A leucine on a helix of the target, a DUF1311 domain-containing protein from Acinetobacter, lies where all three VH loops of the starting antibody Fv meet.

Target: MKKIVLLGICLASSLTFAAGQDTDACNELADLAAAVMQQRQDGVPLETQERIALEFEDESKALYEEIVQASYEQPIYRTDLVKQQSVEKIRKQYFELCMAAEKVH

Starting design: VH: QVQLVQSGAEVKKPGSSVKVSCKASGGTFSNHIFSWVRQAPGQGLEWMGRIIPVFDVTNYAQKFQGRVTITADKSTSTAYMELSSLRSEDTAVYYCARERVLSDDDDYAFEYWGQGTLVTVSS VL: DIQMTQSPSSVSASVGDRVTITCRASQGIDNDLAWYQQTPGKAPKLLIYAASNLESGVPSRFSGSGSGTDFTLTISSLQPEDFATYYCQQYYDLPVTFGPGTKVDIK

Structure prediction before any mutation:
């Protein structure tokens, strides 16, 4: 309970920089996506993620909800190795999307 | 199975606008990159622009800047391309395509393509 | 913008022939190059990505090589279904650009 609330607050702060799209901001977004997938693989129910999403505002909330959707469409894998691979895969996806958006300039 | 299904062929008059849709299915939508590529009859491929729906970020080829608008509707998993001030040179097949982001080699090649939408601009 | 050129513009070849198509970029693009096959009336199909990696489901007679500015697509033994136009495409920088295409006619 306390860790989930604290994580939500810290991540809301980090998400305000996702639109700035430097390497540090993209790493923070990727770390958020990895954390959500890890929670999926640990069996955290979707309802918990929906409650955490309420701690976010506007564009940050929408982004968090999309990461949750992407993570929760995946199965909970059976082995620790495949679980870890799924976490790294979504991390890379959001890092690369964020870096691609940086090329706007 | 990822599929991109485009709206049907259109016949337009010079000076009007056209809006082509591209509905994605078989996966998530917002966390991918969608491009629009056109091909005039007997000609090569020409990139027009792209959208990253999760960030609502667009990039346009300079040739089309000011005439093209690319949007996405996350609720329907649909990307759109609107081209305004049409002229006969805009007669082409318009394709949507999705870039690969999840490759070991970090490539952004166009893995999935829509079937194409013929837009004919004539008096 | 990075300009892409292809050579030859067309080629006629027999079934079983080795066909080689070249692509040149106006500046270095590392290995950020893809090859597409397009048959008449259809969307392009990805063959090669990252200059040399064969896309899943593409026959092994297709191969790609090169880096920097000079790239090659090779069809080791031409088949009747390989009648198509072939395009190279760089994704190193925006705007994305394609080569003008190489038409392969099978006799």
């Amino acid at each position: 309970m306390k860790k989930i609330v604290l994580l939500g607050i810290c991540l809301a702060s980090s998400l305000t920089f996702a639109a700035g799209q430097d390497t540090d901001a993209c790493n923070e977004l990727a770390d958020l996506a990895a954390a959500v997938m890890q929670q999926r693989q640990d069996g955290v129910p979707l309802e918990t993620q929906e409650r955490i999403a309420l701690e976010f505002e506007d564009e940050s909330k929408a982004l968090y909800e999309e990461i949750v959707q992407a993570s929760y469409e995946q199965p909970i894998y059976r082995t620790d190795l495949v679980k870890q691979q799924s976490v790294e895969k979504i991390r890379k996806q959001y890092f690369e999307l964020c870096m691609a958006a940086e090329k706007v300039h | 199975q990822v599929q991109l299904v485009q709206s049907g062929a259109e016949v337009k008059k010079p000076g009007s606008s056209v809006k082509v849709s591209c509905k994605a299915s078989g996966g998530t939508f917002s966390n991918h990159i969608f491009s629009w590529v056109r091909q005039a009859p007997g000609q090569g491929l020409e990139w027009m622009g792209r959208i990253i729906p999760v960030f609502d970020v667009t990039n346009y080829a300079q040739k089309f800047q000011g005439r093209v608008t690319i949007t996405a509707d996350k609720s329907t998993s649909t990307a759109y391309m609107e081209l305004s001030s049409l002229r006969s040179e805009d007669t082409a097949v318009y394709y949507c395509a999705r870039e690969r982001v999840l490759s070991d080699d970090d490539d952004y090649a166009f893995e999935y393509w829509g079937q194409g939408t013929l837009v004919t601009v004539s008096s | 913008d990075i300009q892409m050129t292809q050579s030859p513009s067309s080629v006629s070849a027999s079934v079983g022939d080795r066909v080689t198509i070249t692509c040149r970029a106006s500046q270095g693009i590392d290995n950020d190059l893809a090859w597409y096959q397009q048959t008449p009336g259809k969307a392009p199909k990805l063959l090669i990505y990252a200059a040399s990696n064969l896309e899943s489901g593409v026959p092994s007679r297709f191969s790609g090589s090169g880096s920097g500015t000079d790239f090659t697509l090779t069809i080791s033994s031409l088949q009747p279904e390989d009648f198509a136009t072939y395009y190279c495409q760089q994704y190193y920088d925006l705007p994305v650009t394609f080569g003008p295409g190489t038409k392969v006619d099978i006799k």

That leucine is L97. Antibody residues carry VH or VL, target residues have no prefix, and numbering is sequential along each chain. Every structure here, and every rise, fall or lack of change, is computed rather than measured. The baseline is the best design so far.

## Trial 1: VH 31

What does VH N31→L do in CDR-H1?

Result: Predicted affinity holds steady, and the baseline stays. Leucine keeps the contact with Y94 and adds A70 and L97, but gives up asparagine's packing and backbone hydrogen bond with Q93. These changes may cancel out.

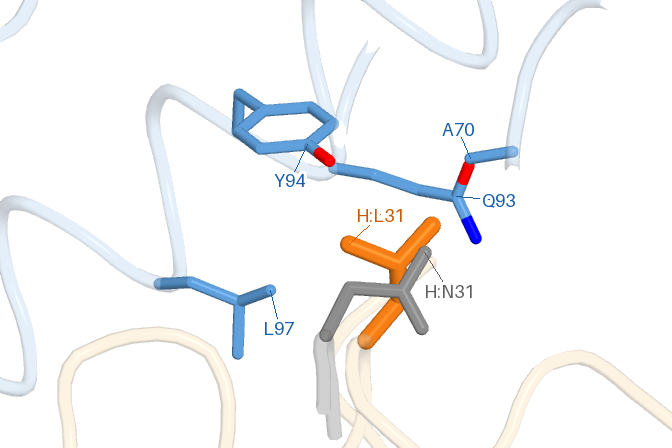
VH N31→L beside A70, Q93, Y94 and L97, with the old side chain gray, the new one orange and target residues blue. Each close-up shows one of several predicted models, with close polar atoms joined by dashes; the text counts only contacts that most of the models share.

## Trial 2: VH 31 and 102

What follows from VH N31→R + VH L102→G?

Result: Predicted affinity rises, and both mutations enter the baseline. Arginine lies against A70 and Y94 and hydrogen-bonds to Q93. In CDR-H3, glycine trades leucine's contacts with K89 and Q93 for a backbone hydrogen bond to E96, while VH Y108 loses its own bond to E96. Either mutation could be responsible.

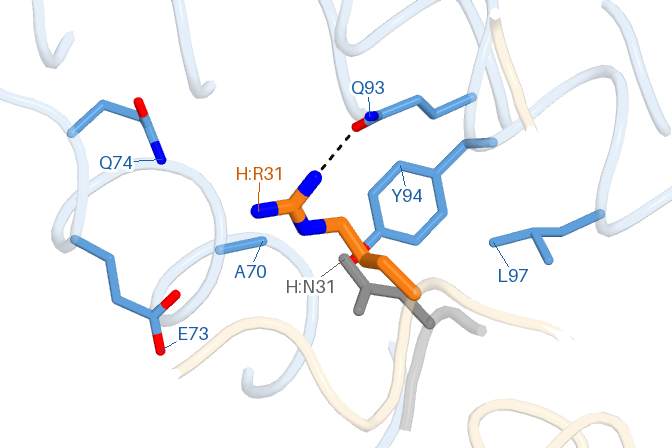
VH N31→R near A70, Q93 and Y94.

## Trial 3: VH 55 and VL 93

How does VH F55→K + VL D93→E fare?

Result: Predicted affinity falls. The CDR-H2 phenylalanine covers L29, L63, L97, C98 and A101, whereas lysine retains only A101 and probably suits this nonpolar patch poorly. In CDR-L3, glutamate grazes H105, where aspartate has no stable partner.

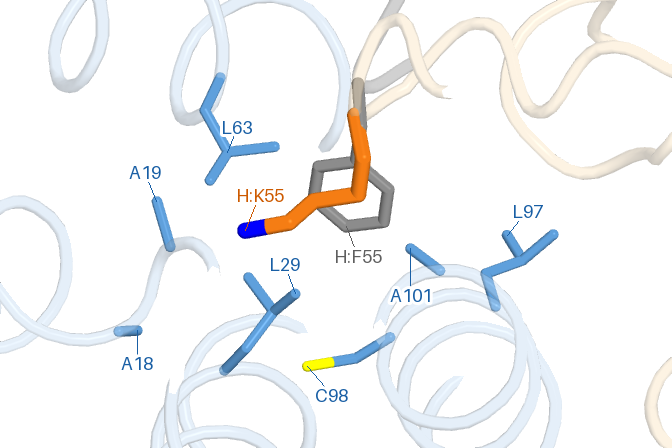
VH F55→K among L29, L63, L97, C98 and A101.

## Trial 4: VH 104 and VL 94

What happens with VH D104→R + VL L94→G?

Result: The pair lowers predicted affinity. VH 104 only brushes K92 with either charge. VL L94 rests on H105, while glycine hardly reaches it, so lost packing is a plausible cause.

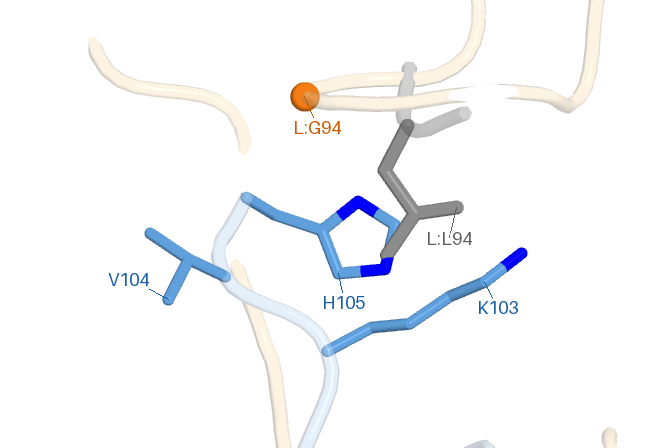
VL L94→G beside K103, V104 and H105.

## Trial 5: VH 55 and 102

What about VH F55→I + VH G102→N?

Result: Predicted affinity falls sharply. Isoleucine merely skims the patch that phenylalanine covers, suggesting that nonpolar character needs the ring's reach as well. Asparagine meets Q93 but loses glycine's backbone bond to E96, which may add to the cost.

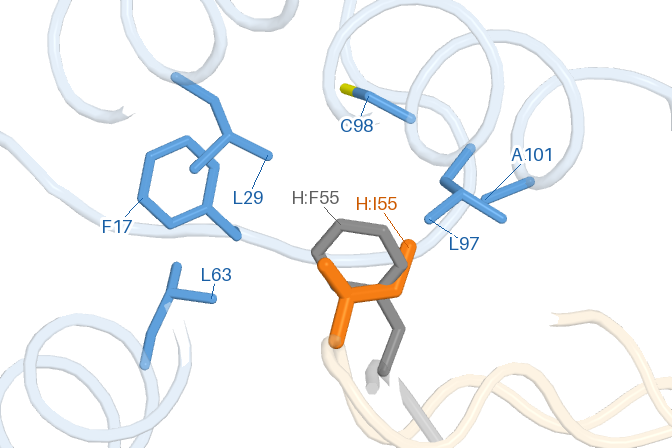
VH F55→I among L29, L63, L97, C98 and A101.

## Trial 6: VH 31 and VL 93

Where does VH R31→F + VL D93→I lead?

Result: There is a large fall in predicted affinity. Phenylalanine cannot supply arginine's side-chain hydrogen bond to Q93, and VL D93 has no stable contact to lose. The new complex is too uncertain for its contacts to explain the fall.

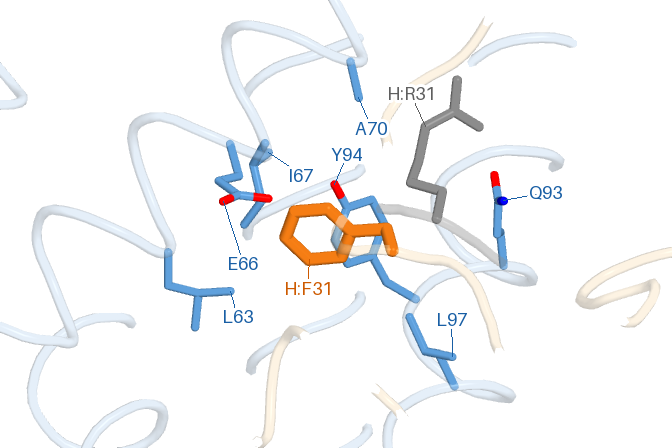
VH R31→F near A70, Q93 and Y94.

## Trial 7: VH 33 and 101

What is the effect of VH I33→T + VH V101→T?

Result: Predicted affinity falls. Both original side chains press against L97, with valine also meeting Q93, and the threonines make only faint contact. Their hydroxyl groups probably make poorer neighbours for a leucine.

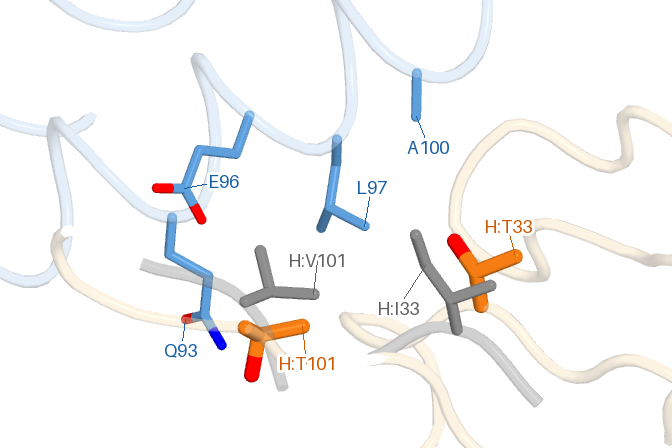
VH I33→T + VH V101→T around Q93, E96, L97 and A100.

## Trial 8: VL 93 and 94

How does CDR-L3 respond to VL D93→N + VL L94→Y?

Result: Predicted affinity goes down. Asparagine grazes K103, and tyrosine settles against K103 in place of leucine's contact with H105. VH F55 also loses A101, so the cost may extend beyond this loop.

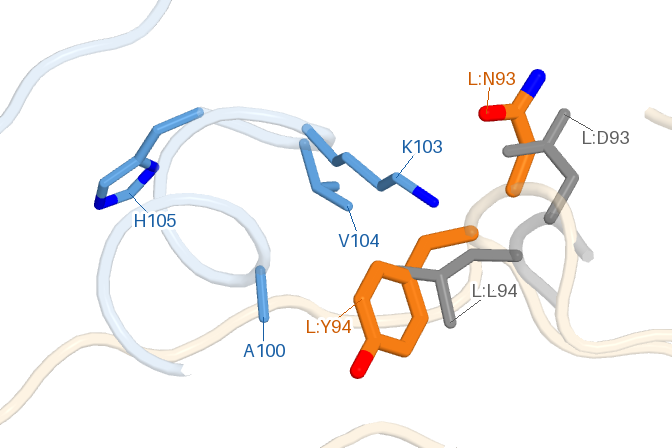
VL D93→N + VL L94→Y beside K103, V104 and H105.

## Trial 9: VH 50, VH 101 and VL 93

What comes of VH R50→F + VH V101→H + VL D93→L?

Result: Together they lower predicted affinity. Phenylalanine contacts A101 but forfeits arginine's hydrogen bond to the A100 backbone. Histidine loses valine's packing against Q93 and L97, and leucine only brushes K103. The bond from VH G102 to E96 and the salt bridge from VH D106 to K92 also disappear, leaving several possible causes.

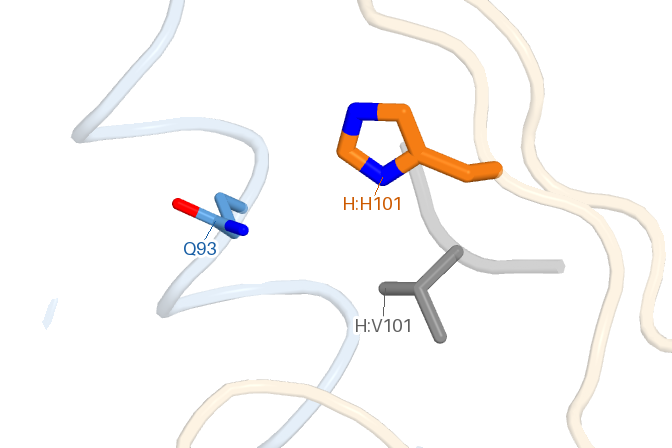
VH V101→H beside Q93, with the old binder laid onto the new pose.

## Trial 10: VH 59, 102 and 103

What does VH N59→R + VH G102→I + VH S103→D do?

Result: Predicted affinity falls. Arginine turns a faint contact with K103 into a hydrogen bond to its backbone, while VH 103 stays marginal. Isoleucine lies against Q93 and L97, but glycine's bond to E96 and the K92 salt bridge are gone. Those polar losses may outweigh the gains.

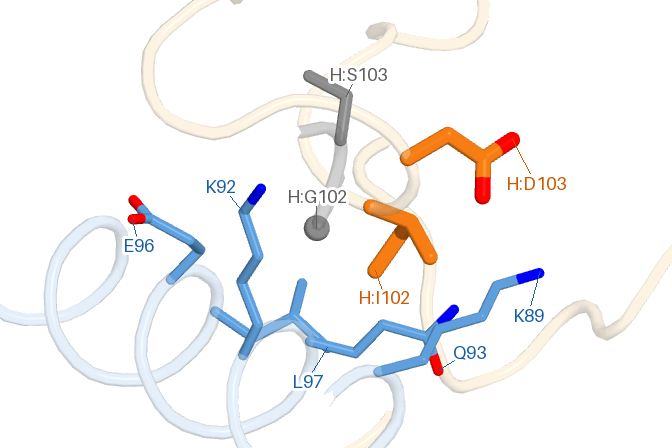
VH G102→I + VH S103→D near K89, K92, Q93, E96 and L97.

## Trial 11: VH 31

How does VH R31→L fare?

Result: Predicted affinity rises, and leucine joins the baseline. It keeps A70 and Y94 and packs against Q93, where arginine makes a hydrogen bond. VH I52 and VH V54 also gain contact with L97, suggesting a closer nonpolar fit. This design differs from the neutral one in trial 1 only by VH G102, which implies that the glycine helps.

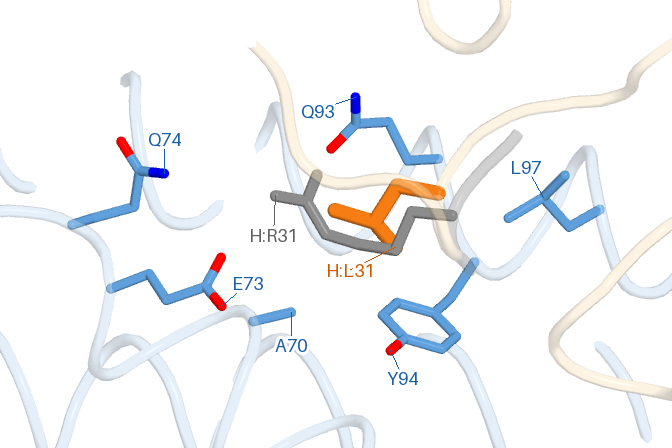
VH R31→L beside A70, Q93, Y94 and L97.

## Trial 12: VH 52 and 108

What happens with VH I52→M + VH Y108→E?

Result: Predicted affinity falls steeply. In the baseline, isoleucine sits against L97, A100 and A101, and tyrosine against E96. Methionine may fit poorly and glutamate may repel E96, but the new complex cannot be placed reliably enough to tell.

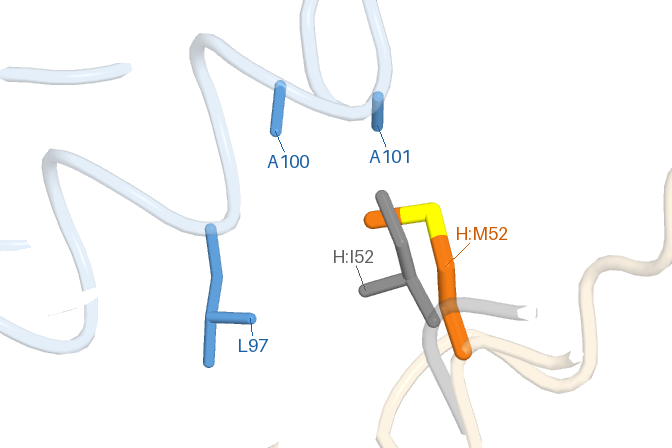
VH I52→M near L97, A100 and A101.

## Trial 13: VH 32, VH 108 and VL 92

What follows from VH H32→Y + VH Y108→R + VL Y92→T?

Result: Predicted affinity rises, and the baseline takes all three. Arginine preserves the packing against E96 and adds a salt bridge. VH 32 still only grazes the target, and VL 92 loses a faint contact with K103. Elsewhere, VH T28 gains a hydrogen bond to Q74. Charge pairing is a plausible explanation, although no variant isolates it.

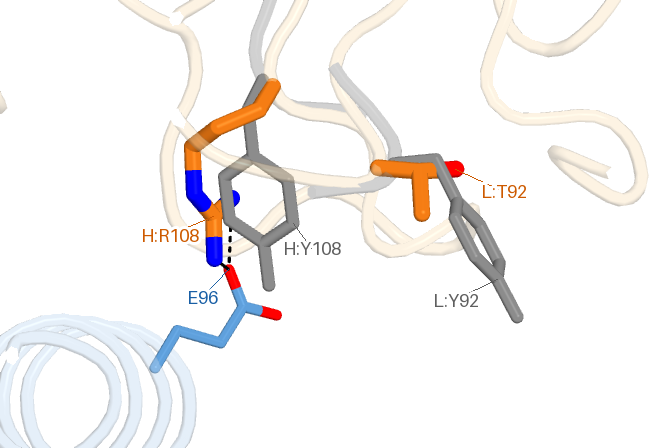
VH Y108→R + VL Y92→T, shown with E96.

## Trial 14: VH 52 and 101

What about VH I52→M + VH V101→N?

Result: A large fall in predicted affinity follows. Both mutations replace branched, nonpolar neighbours of L97, and the new arrangement is too uncertain to interpret. Methionine at VH 52 again accompanies a steep loss, but again shares it with another mutation.

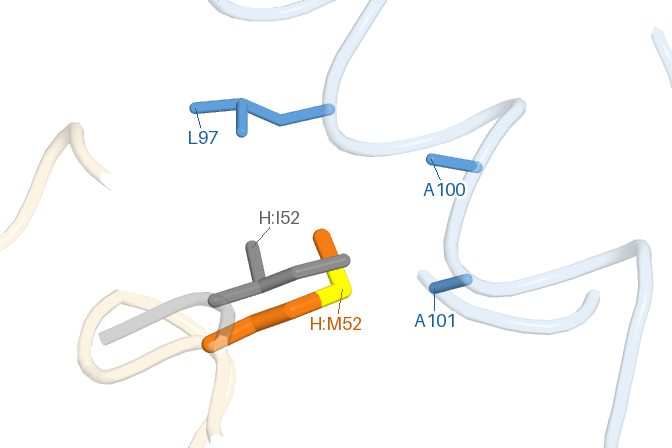
VH I52→M beside L97, A100 and A101.

## Trial 15: VH 101, 104 and 108

Where does VH V101→Y + VH D104→S + VH R108→I lead?

Result: Predicted affinity falls far below the baseline. Tyrosine keeps L97 but exchanges Q93 for E96, and serine loses a slight contact with K92. Isoleucine gives up arginine's packing and salt bridge with E96. That loss probably matters, as may the added bulk at VH 101.

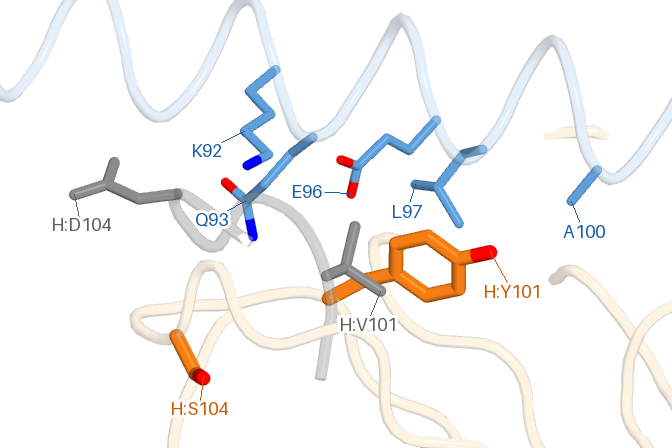
VH V101→Y + VH D104→S near K92, Q93, E96 and L97.

## Trial 16: VH 52 and 105

What is the effect of VH I52→V + VH D105→N?

Result: Predicted affinity is about unchanged, so the baseline stands. The shorter valine lets go of A100 and A101 but keeps L97, perhaps the contact that matters most here. Neither residue at VH 105 engages the target steadily.

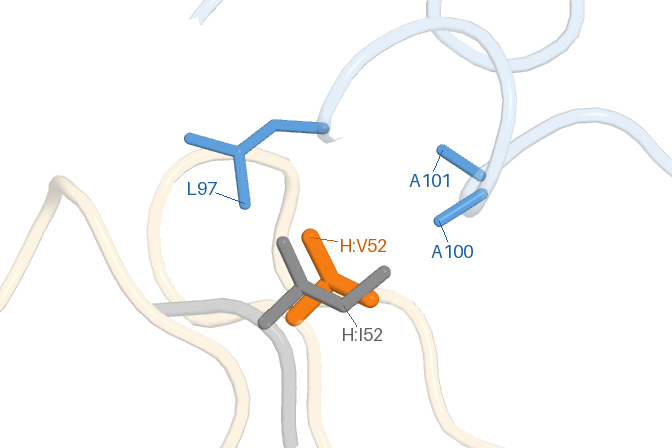
VH I52→V beside L97, A100 and A101.

## What the target asks for

The best design comes from trial 13, with predicted affinity far above the start. It carries VH N31→L + VH H32→Y + VH L102→G + VH Y108→R + VL Y92→T.

Final design: VH: QVQLVQSGAEVKKPGSSVKVSCKASGGTFSLYIFSWVRQAPGQGLEWMGRIIPVFDVTNYAQKFQGRVTITADKSTSTAYMELSSLRSEDTAVYYCARERVGSDDDDRAFEYWGQGTLVTVSS VL: DIQMTQSPSSVSASVGDRVTITCRASQGIDNDLAWYQQTPGKAPKLLIYAASNLESGVPSRFSGSGSGTDFTLTISSLQPEDFATYYCQQYTDLPVTFGPGTKVDIK

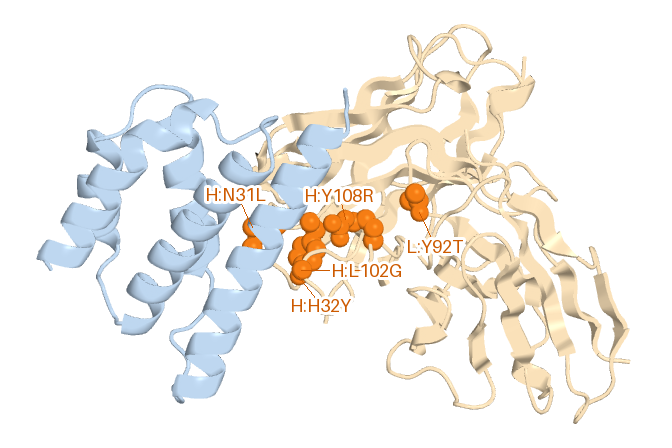
The final complex, with the target pale blue, the binder pale orange and side chains that differ from the start as orange spheres.

The predictions favor a nonpolar collar around L97: an aromatic ring at VH 55, compact branched side chains at VH 33, 52, 54 and 101, and leucine at VH 31 reaching A70 and Y94. Beside it, they favor glycine at VH 102 for a backbone bond to E96, and complementary charges, with VH R108 facing E96 and VH D106 facing K92. VH R50 bonds to the A100 backbone, while VH S30 and framework residue VH K74 engage E66.

The predictions argue against polar or bulky replacements at VH 101, losing the ring at VH 55, methionine at VH 52, an acidic or aliphatic residue at VH 108, and replacing VL L94. Each warning comes from combined mutations, so the share of any one position remains an inference.